Student: What is the target?

Tutor: It is a DUF4145 domain-containing protein from unclassified Betaproteobacteria, and our sequence may be just one domain of it.

Student: Here are the sequences I have.

Target: MRSAQNTGSRGVFGDMASLLKHLPHHQEPTALILLKGHLLVEELLRGYIDRKLPNPTAFKHDQFLFAKILMLCRALTPPNVKSWAFDAAKKLNDVRNEIAHELDSPKVKSKLENFISLVEQHAKKSVFPPKERGEARLYMAISDLHNELVHVLHAKES

Starting nanobody: QVQLQESGGGLVQAGGSLRLSCAASGITISTAPIAWYRQTPGKQRERIAIIIPGLGIYYVDSVKGRFTISRDDAKNTMYLQMNSLIPEDTAVYYCNLQYPGERGLLNFWGRGTQVTVSS

Co-folded model of the target and the binder:
């Protein structure tokens, strides 16, 4: 699973970077961007749980995968706080799971577009790369999602 | 400590040019996305130009062909060359560096520099 077995360290992200350096010719820029982006979003969500729960160690959130963590974050957020960010995070996880099953799956392309277009439709940023620059589009979609989650999850701290 | 400092703003006549500079200290800019934003009173900050290392350079349509984002790695400084300025370009301009750290996506911002374009 992850190298962060209750250590709470940076090992998962650092280990991924080290591992990917050993894949000559075969680093898929899309896959790298997606995996790093998914990890960054996951860390934000787990941090939110740690701040919102009175006794977060009782929950043992390291025993739950992204989908369950996202569900709890949604439940901890007041219902009058409306945001596209939770739906986009779900779509990001769907793409990541599809790649884990089959890197070349035709579903990866469609799920990737579903994620990116949802973020582009709702983000208030005015700069979007053209459709043929898919890696840049993905990077910016993850960045915009991350920024929106920071706003939603830290309401007054930004 | 990471610090970004903008300079080069000011008053300029329509049709004129300005070059904004943003010197970074405490962090190397060559491997991280760098961007320029602008904000007018009462509006949200708008990302108008970005360099994503390895993935390209992108502009909002309203500044394409007129503005150029660049960097000088030796001086650890990013730039925005602004040509053919129009009154609608009047805003506070902010430089931004986005760094994927171990604990999340870190955004570093400059203090902002005013650009005023008179008709």
């Amino acid at each position: 699973m992850r190298s962060a077995q209750n250590t709470g360290s940076r090992g998962v992200f650092g280990d991924m970077a080290s591992l990917l350096k050993h894949l000559p010719h075969h680093q898929e820029p899309t896959a790298l961007i997606l995996l790093k982006g998914h990890l960054l979003v996951e860390e934000l969500l787990r941090g939110y749980i740690d701040r919102k729960l009175p006794n977060p160690t009782a929950f043992k959130h390291d025993q739950f995968l992204f989908a369950k963590i996202l569900m709890l974050c949604r439940a901890l957020t007041p219902p009058n706080v409306k945001s596209w960010a939770f739906d986009a995070a779900k779509k990001l996880n769907d793409v990541r799971n599809e790649i884990a099953h089959e890197l070349d799956s035709p579903k990866v392309k469609s799920k990737l577009e579903n994620f990116i277009s949802l973020v582009e439709q709702h983000a208030k940023k005015s700069v979007f790369p053209p459709k043929e620059r898919g890696e840049a589009r993905l990077y910016m979609a993850i960045s915009d999602l991350h920024n929106e989650l920071v706003h939603v999850l830290h309401a007054k701290e930004s | 400590q990471v610090q970004l400092q903008e300079s080069g703003g000011g008053l300029v006549q329509a049709g004129g040019s300005l070059r904004l500079s943003c010197a970074a200290s405490g962090i190397t800019i060559s491997t991280a996305p760098i961007a320029w934003y602008r904000q007018t009173p009462g509006k949200q900050r708008e990302r108008i130009a970005i360099i994503i290392p390895g993935l390209g350079i992108y502009y909002v349509d309203s500044v394409k062909g007129r503005f150029t984002i660049s960097r000088d790695d030796a001086k650890n400084t990013m730039y925005l060359q602004m040509n053919s300025l129009i009154p609608e370009d009047t805003a506070v301009y902010y430089c931004n560096l986005q760094y994927p750290g171990e604990r999340g996506l870190l955004n570093f911002w400059g203090r902002g520099t005013q650009v005023t374009v008179s008709s």

Where is the site?

Tutor: It is a mostly helical surface that includes the target's Tyr139, Met140, Ser143, Asp144, His146 and Asn147, beside a loop carrying Pro129, Pro130 and Arg133. Numbering runs sequentially along each chain, without an antibody scheme. The structures, and every verdict on whether binding rises, falls or holds, are computed rather than measured. Each mutant is built on and compared with the reference, the best design so far.

Student: What do I52W and N107Y do to the starting nanobody?

Tutor: They are expected to hurt badly, and no reliable complex emerges. The binder's Ile52, in CDR2, rests against the target's Tyr139 and Met140, while Asn107, in CDR3, hydrogen-bonds to the target's Asn147. Large rings may crowd either spot.

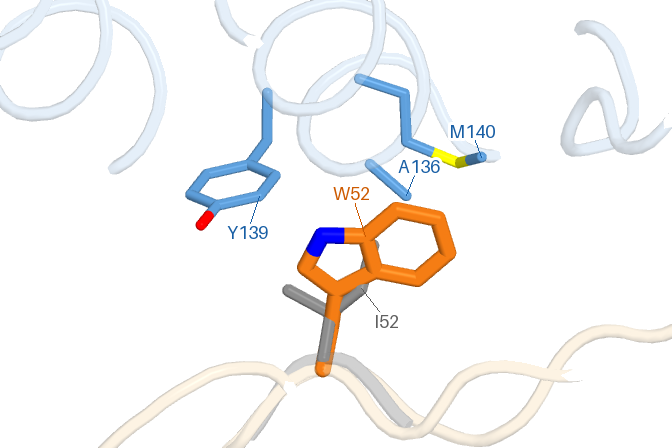
I52W, overlaid on the earlier pose near the target's Ala136, Tyr139 and Met140, with the old side chain gray, the new one orange and target residues blue. In every panel, a dashed line is a polar contact in that particular model; some don't hold up in repeat predictions, and the text doesn't count them.

Student: What about Y58I with Y59M, both in CDR2?

Tutor: This pair is also expected to hurt greatly, leaving the pose uncertain. The binder's Tyr58 lies against the target's Pro129, Pro130 and Ala136, whereas Tyr59 only grazes Val127. Aromatic rings stack well on prolines, so losing Tyr58 is the likelier cause, though the two changes are not separated.

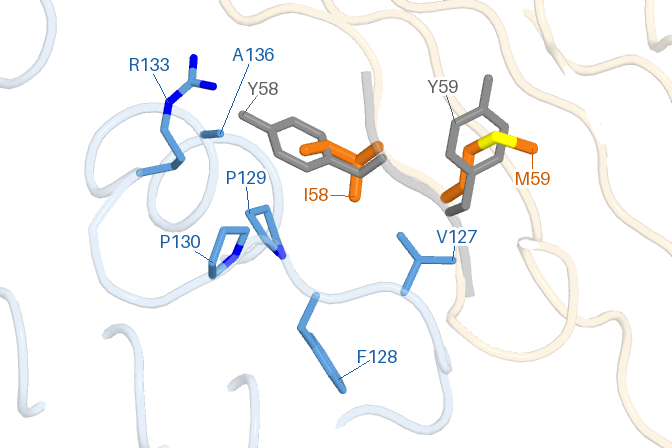
Y58I and Y59M, overlaid on the earlier pose beside the target's Val127, Pro129, Pro130 and Ala136.

Student: And I52E with L105Y?

Tutor: They are expected to hurt severely, with no dependable pose. Glutamate would put a charge against the target's largely nonpolar Tyr139 and Met140. The binder's Leu105, in CDR3, touches the target's His146 and makes a backbone hydrogen bond to it, an arrangement tyrosine might disturb.

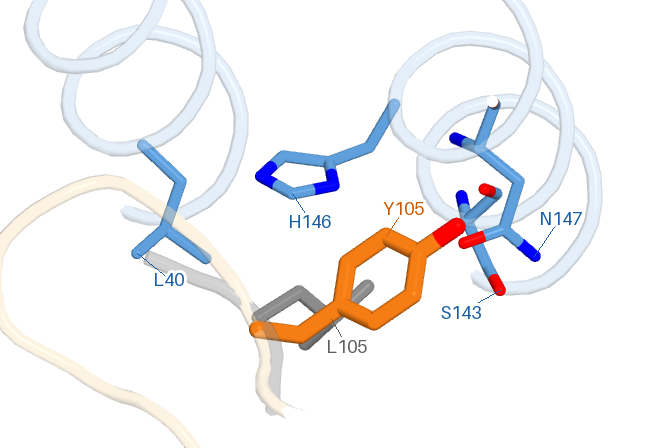
L105Y, overlaid on the earlier pose near the target's Leu40, His146 and Asn147.

Student: Suppose N107Y comes with I52A?

Tutor: Again the pair is expected to hurt a great deal, and the placement is unresolved. Alanine would cover less of the target's Tyr139 and Met140. But N107Y has now accompanied both a larger and a smaller residue at 52, so disrupting the bond to Asn147 could explain both results.

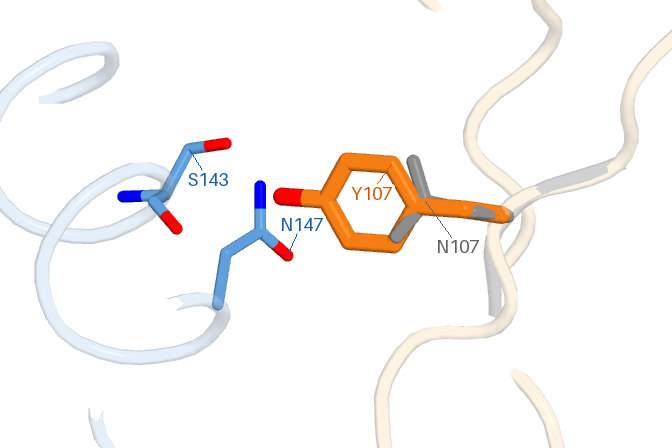
N107Y, overlaid on the earlier pose beside the target's Ser143 and Asn147.

Student: How do G56T and G104R fare?

Tutor: They are expected to hurt heavily, yielding no trustworthy complex. The binder's Gly56, in CDR2, merely brushes the target's Arg133, and Gly104, in CDR3, brushes Leu40 and His146. Such faint contacts explain little. Perhaps one loop needs a backbone shape that glycine adopts easily.

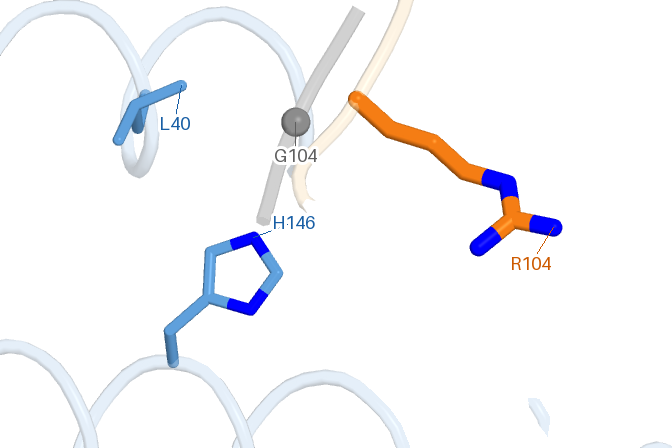
G104R, overlaid on the earlier pose near the target's Leu40 and His146.

Student: What happens with Y58K and L105I?

Tutor: This mutant is expected to hurt binding sharply, and its pose is unreliable. Lysine offers the target's prolines a flexible, charged chain in place of a flat ring. Isoleucine stays nonpolar but branches nearer the backbone, which might alter the fit at His146.

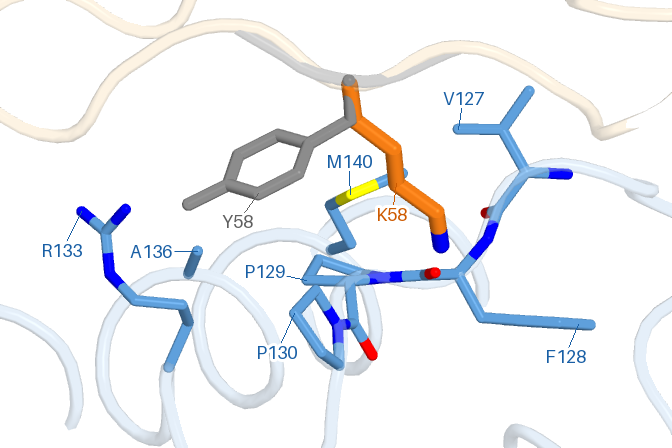
Y58K, overlaid on the earlier pose beside the target's Pro129, Pro130, Arg133 and Ala136.

Student: And L55S with Y58L?

Tutor: They are expected to hurt greatly, again without a credible pose. The binder's Leu55, in CDR2, leans on the target's Glu135 and Ala136 and makes a backbone hydrogen bond to Arg133. Serine would cover less surface. All three mutants lacking Tyr58 have fared badly, which suggests its ring matters, although each carries a second replacement.

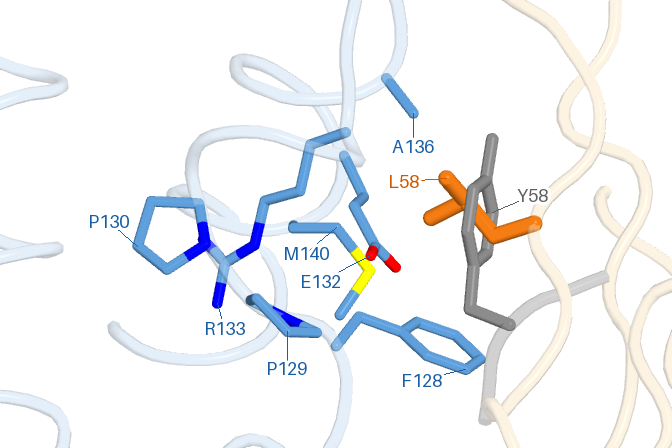
Y58L among the target's Pro129, Pro130, Arg133 and Ala136.

Student: What do P33T and E102Y give?

Tutor: They are expected to leave binding about the same, so the reference stays. In CDR1, Thr33 keeps proline's contact with the target's Tyr139 and adds a hydrogen bond to it. The pose moves, and the binder's Leu55 also reaches Tyr139. Position 102, in CDR3, has no consistent contact before or after. The added contacts bring no evident gain.

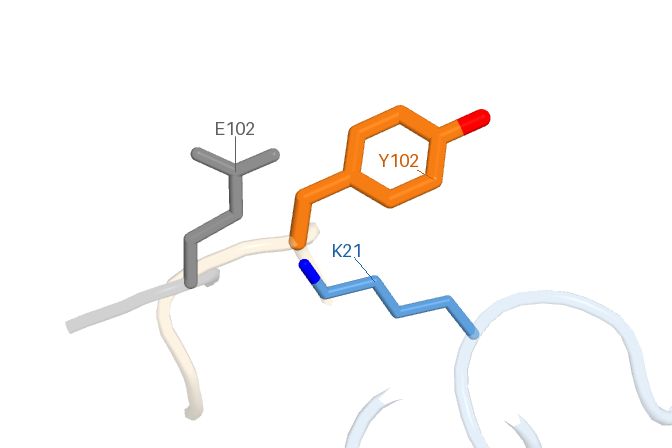
E102Y near the target's Lys21, with the old binder overlaid on the new pose.

Student: What about L55I with G56L?

Tutor: These neighbors are expected to hurt badly, and no convincing complex forms. Branching at 55 and bulk at 56 could distort the stretch of CDR2 that meets the target's Arg133, Glu135 and Ala136.

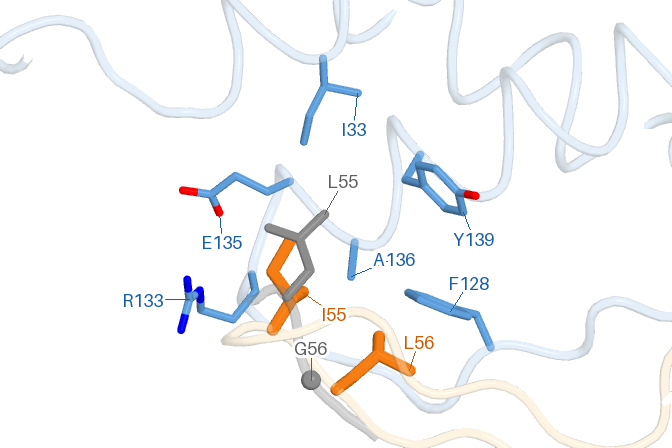
L55I and G56L near the target's Arg133, Glu135 and Ala136.

Student: And P33F with L55Q?

Tutor: Little change is expected. Phe33 reaches the target's Met140 as well as Tyr139, while Gln55 only skims Arg133 and Ala136. In the shifted pose, the binder's Pro100 meets Tyr139, but Ile52 loses that contact, Gln98 loses its hydrogen bond to Tyr139, and Tyr58 leaves Ala136. Gains and losses may cancel, and Leu55 appears dispensable in this combination.

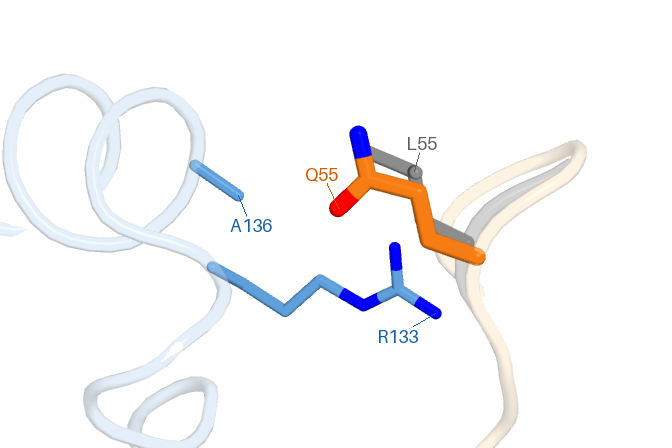
L55Q beside the target's Arg133 and Ala136, with the old binder overlaid on the new pose.

Student: How does G56A do with L105Y?

Tutor: The pair is expected to hurt severely, with the pose in doubt. Tyrosine may again fit poorly at the target's His146, or even a methyl group at 56 may strain CDR2. Both positions have changed in other poor mutants, so neither can be singled out.

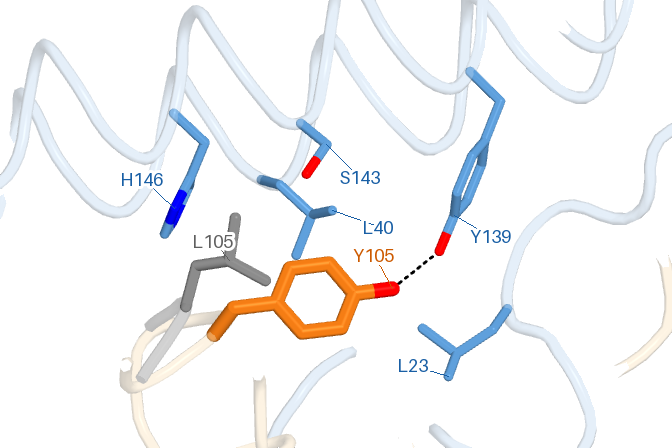
L105Y near the target's Leu40, Ser143 and His146.

Student: What comes of Q98E and P100V in CDR3?

Tutor: They are expected to help, and this mutant becomes the reference. Glu98 keeps glutamine's hydrogen bonds to the target's Tyr139 and Ser143, and a carboxylate is a strong acceptor for such hydroxyls. Val100 loses proline's faint touch on Phe13, while the binder's Tyr58 gains contact with Val127. Stronger hydrogen bonds or a relaxed loop could be responsible.

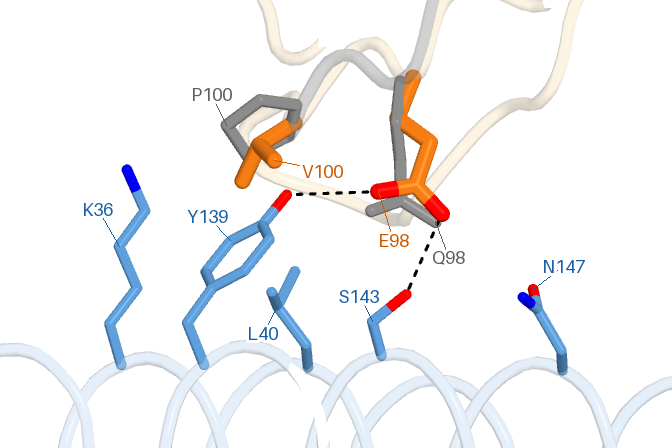
Q98E and P100V near the target's Lys36, Tyr139 and Ser143.

Student: What if we add A32N and L106I?

Tutor: They are expected to help greatly, and both carry forward. Neither position 32 in CDR1 nor 106 in CDR3 touches the target consistently, before or after, so contacts don't explain the gain. The pose does shift, perhaps because the loops settle differently.

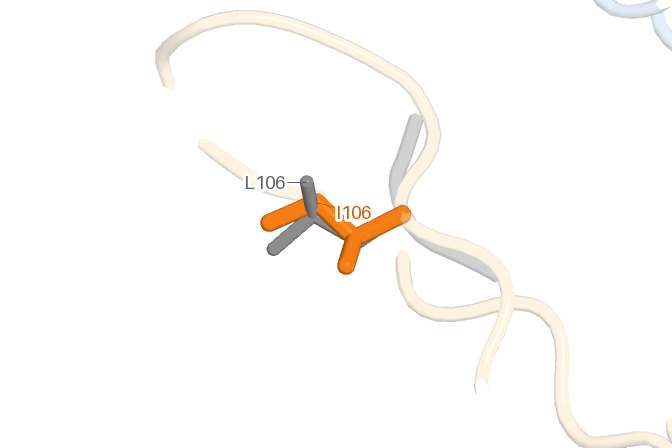
L106I, with the old binder overlaid on the new pose and no target residue close enough to draw.

Student: Then T28A with G104K?

Tutor: This pair is expected to help, giving a new reference. Position 28, in CDR1, makes no lasting contact either way. Lys104 still grazes the target's Leu40 but no longer His146, and the binder's neighboring Arg103 now lies against the target's Glu43. That contact may account for the gain. Glycine is evidently not required at 104 here, which casts more suspicion on G56T in the earlier pairing with G104R.

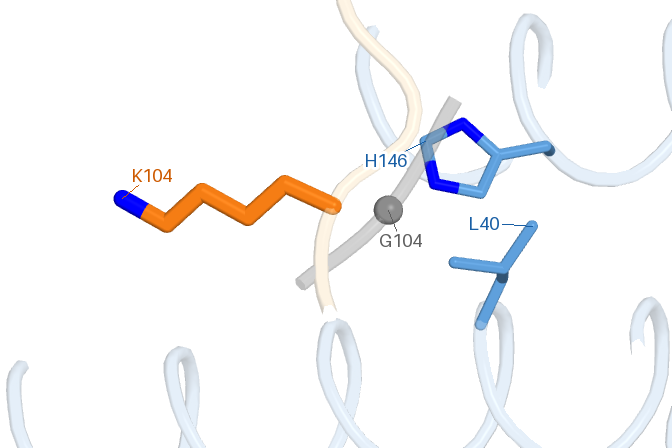
G104K near the target's Leu40 and His146.

Student: What about G54V and Y59H in CDR2?

Tutor: They are expected to hurt, so the reference stands. Val54 reaches the target's Met16 and Ala17, where glycine had no regular contact, and His59 grazes Val127 as tyrosine did. The pose shifts, bringing the binder's Thr31 to Gly14, and Pro33 and Ile52 to Phe13. However, its Arg47 loses a hydrogen bond to Ser143 and its Ile50 leaves Met140. The new contacts seem not to repay those losses.

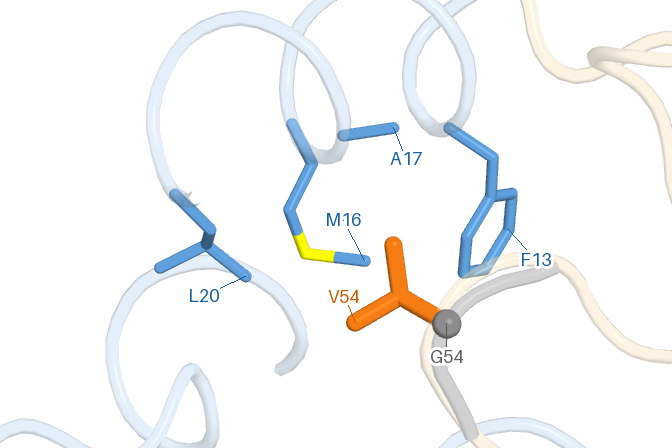
G54V near the target's Phe13, Met16 and Ala17, with the old binder overlaid on the new pose.

Student: And R103Y with L105V?

Tutor: These are expected to hurt and are not kept. The binder's Arg103 forms a salt bridge with the target's Glu43, despite the like charge of Arg10 nearby, whereas Tyr103 only brushes Leu40 and Glu43. Val105 preserves leucine's contacts with Leu40 and His146. The binder's Leu55 gains Tyr139, but Asn107 loses its hydrogen bond to Asn147. The two lost polar links are the likely cost.

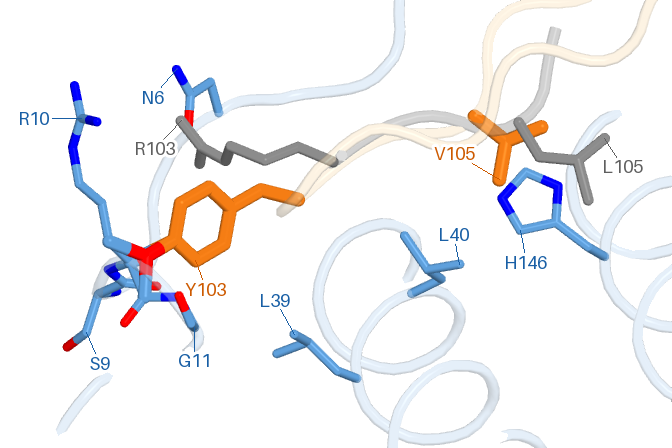
R103Y and L105V near the target's Arg10, Leu40 and His146.

Student: What do P33W and P53A do?

Tutor: They are expected to hurt greatly, leaving no reliable pose. The binder's Pro33 sits against the target's Tyr139. Mutants with threonine or phenylalanine there held level against the starting design, but tryptophan may be too large. Pro53 has no persistent target contact, yet may hold CDR2 in shape.

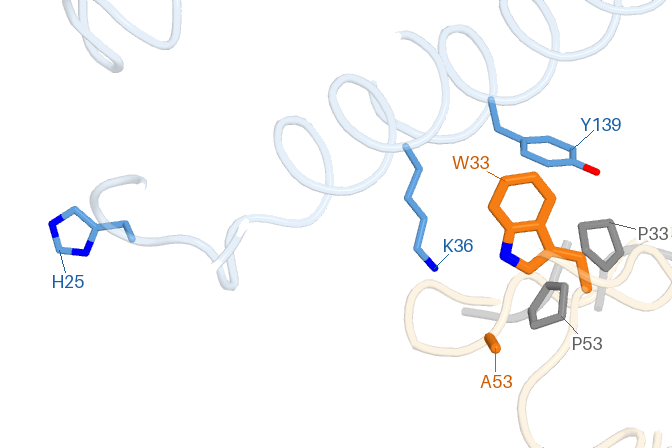
P33W and P53A near the target's His25, Lys36 and Tyr139.

Student: Which design is best overall?

Tutor: It is the reference carrying T28A, A32N, Q98E, P100V, G104K and L106I. It is predicted to bind far better than the start, with a confidently modelled interface.

Final nanobody: QVQLQESGGGLVQAGGSLRLSCAASGIAISTNPIAWYRQTPGKQRERIAIIIPGLGIYYVDSVKGRFTISRDDAKNTMYLQMNSLIPEDTAVYYCNLEYVGERKLINFWGRGTQVTVSS

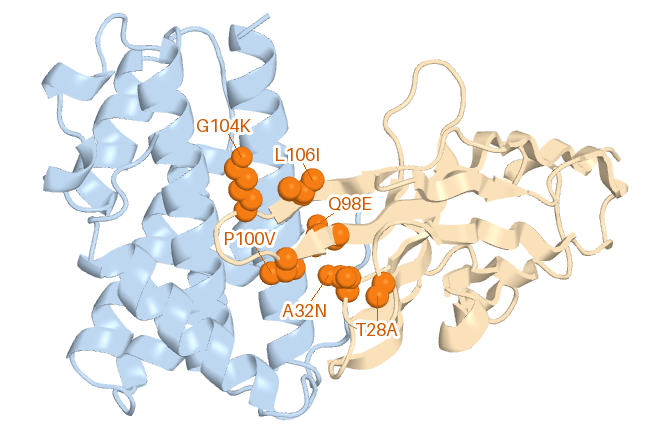
The final complex, with the target pale blue, the binder pale orange and side chains that differ from the start as orange spheres.

Student: So what does this target want from a binder?

Tutor: The predictions favor nonpolar cover for the target's Tyr139 and Met140, supplied by the binder's Pro33, Ile50 and Ile52, and an aromatic Tyr58 against Pro129 and Pro130. An aliphatic side chain at 105 suits Leu40 and His146. Around these sit polar partners: the binder's Glu98 for Tyr139 and Ser143, Asn107 for Asn147, Arg103 for Glu43, and framework Arg47, which bonds to Ser143, Asp144 and the backbone of Lys125.

The predictions also favor keeping Gly56, Ile52 and Tyr58, and avoiding tyrosine at 103, 105 or 107 and tryptophan at 33, though all that evidence comes from paired replacements. Loop positions that make no direct contact are worth varying, but new contacts appear a poor trade when they pull the binder away from Met140 and Ser143.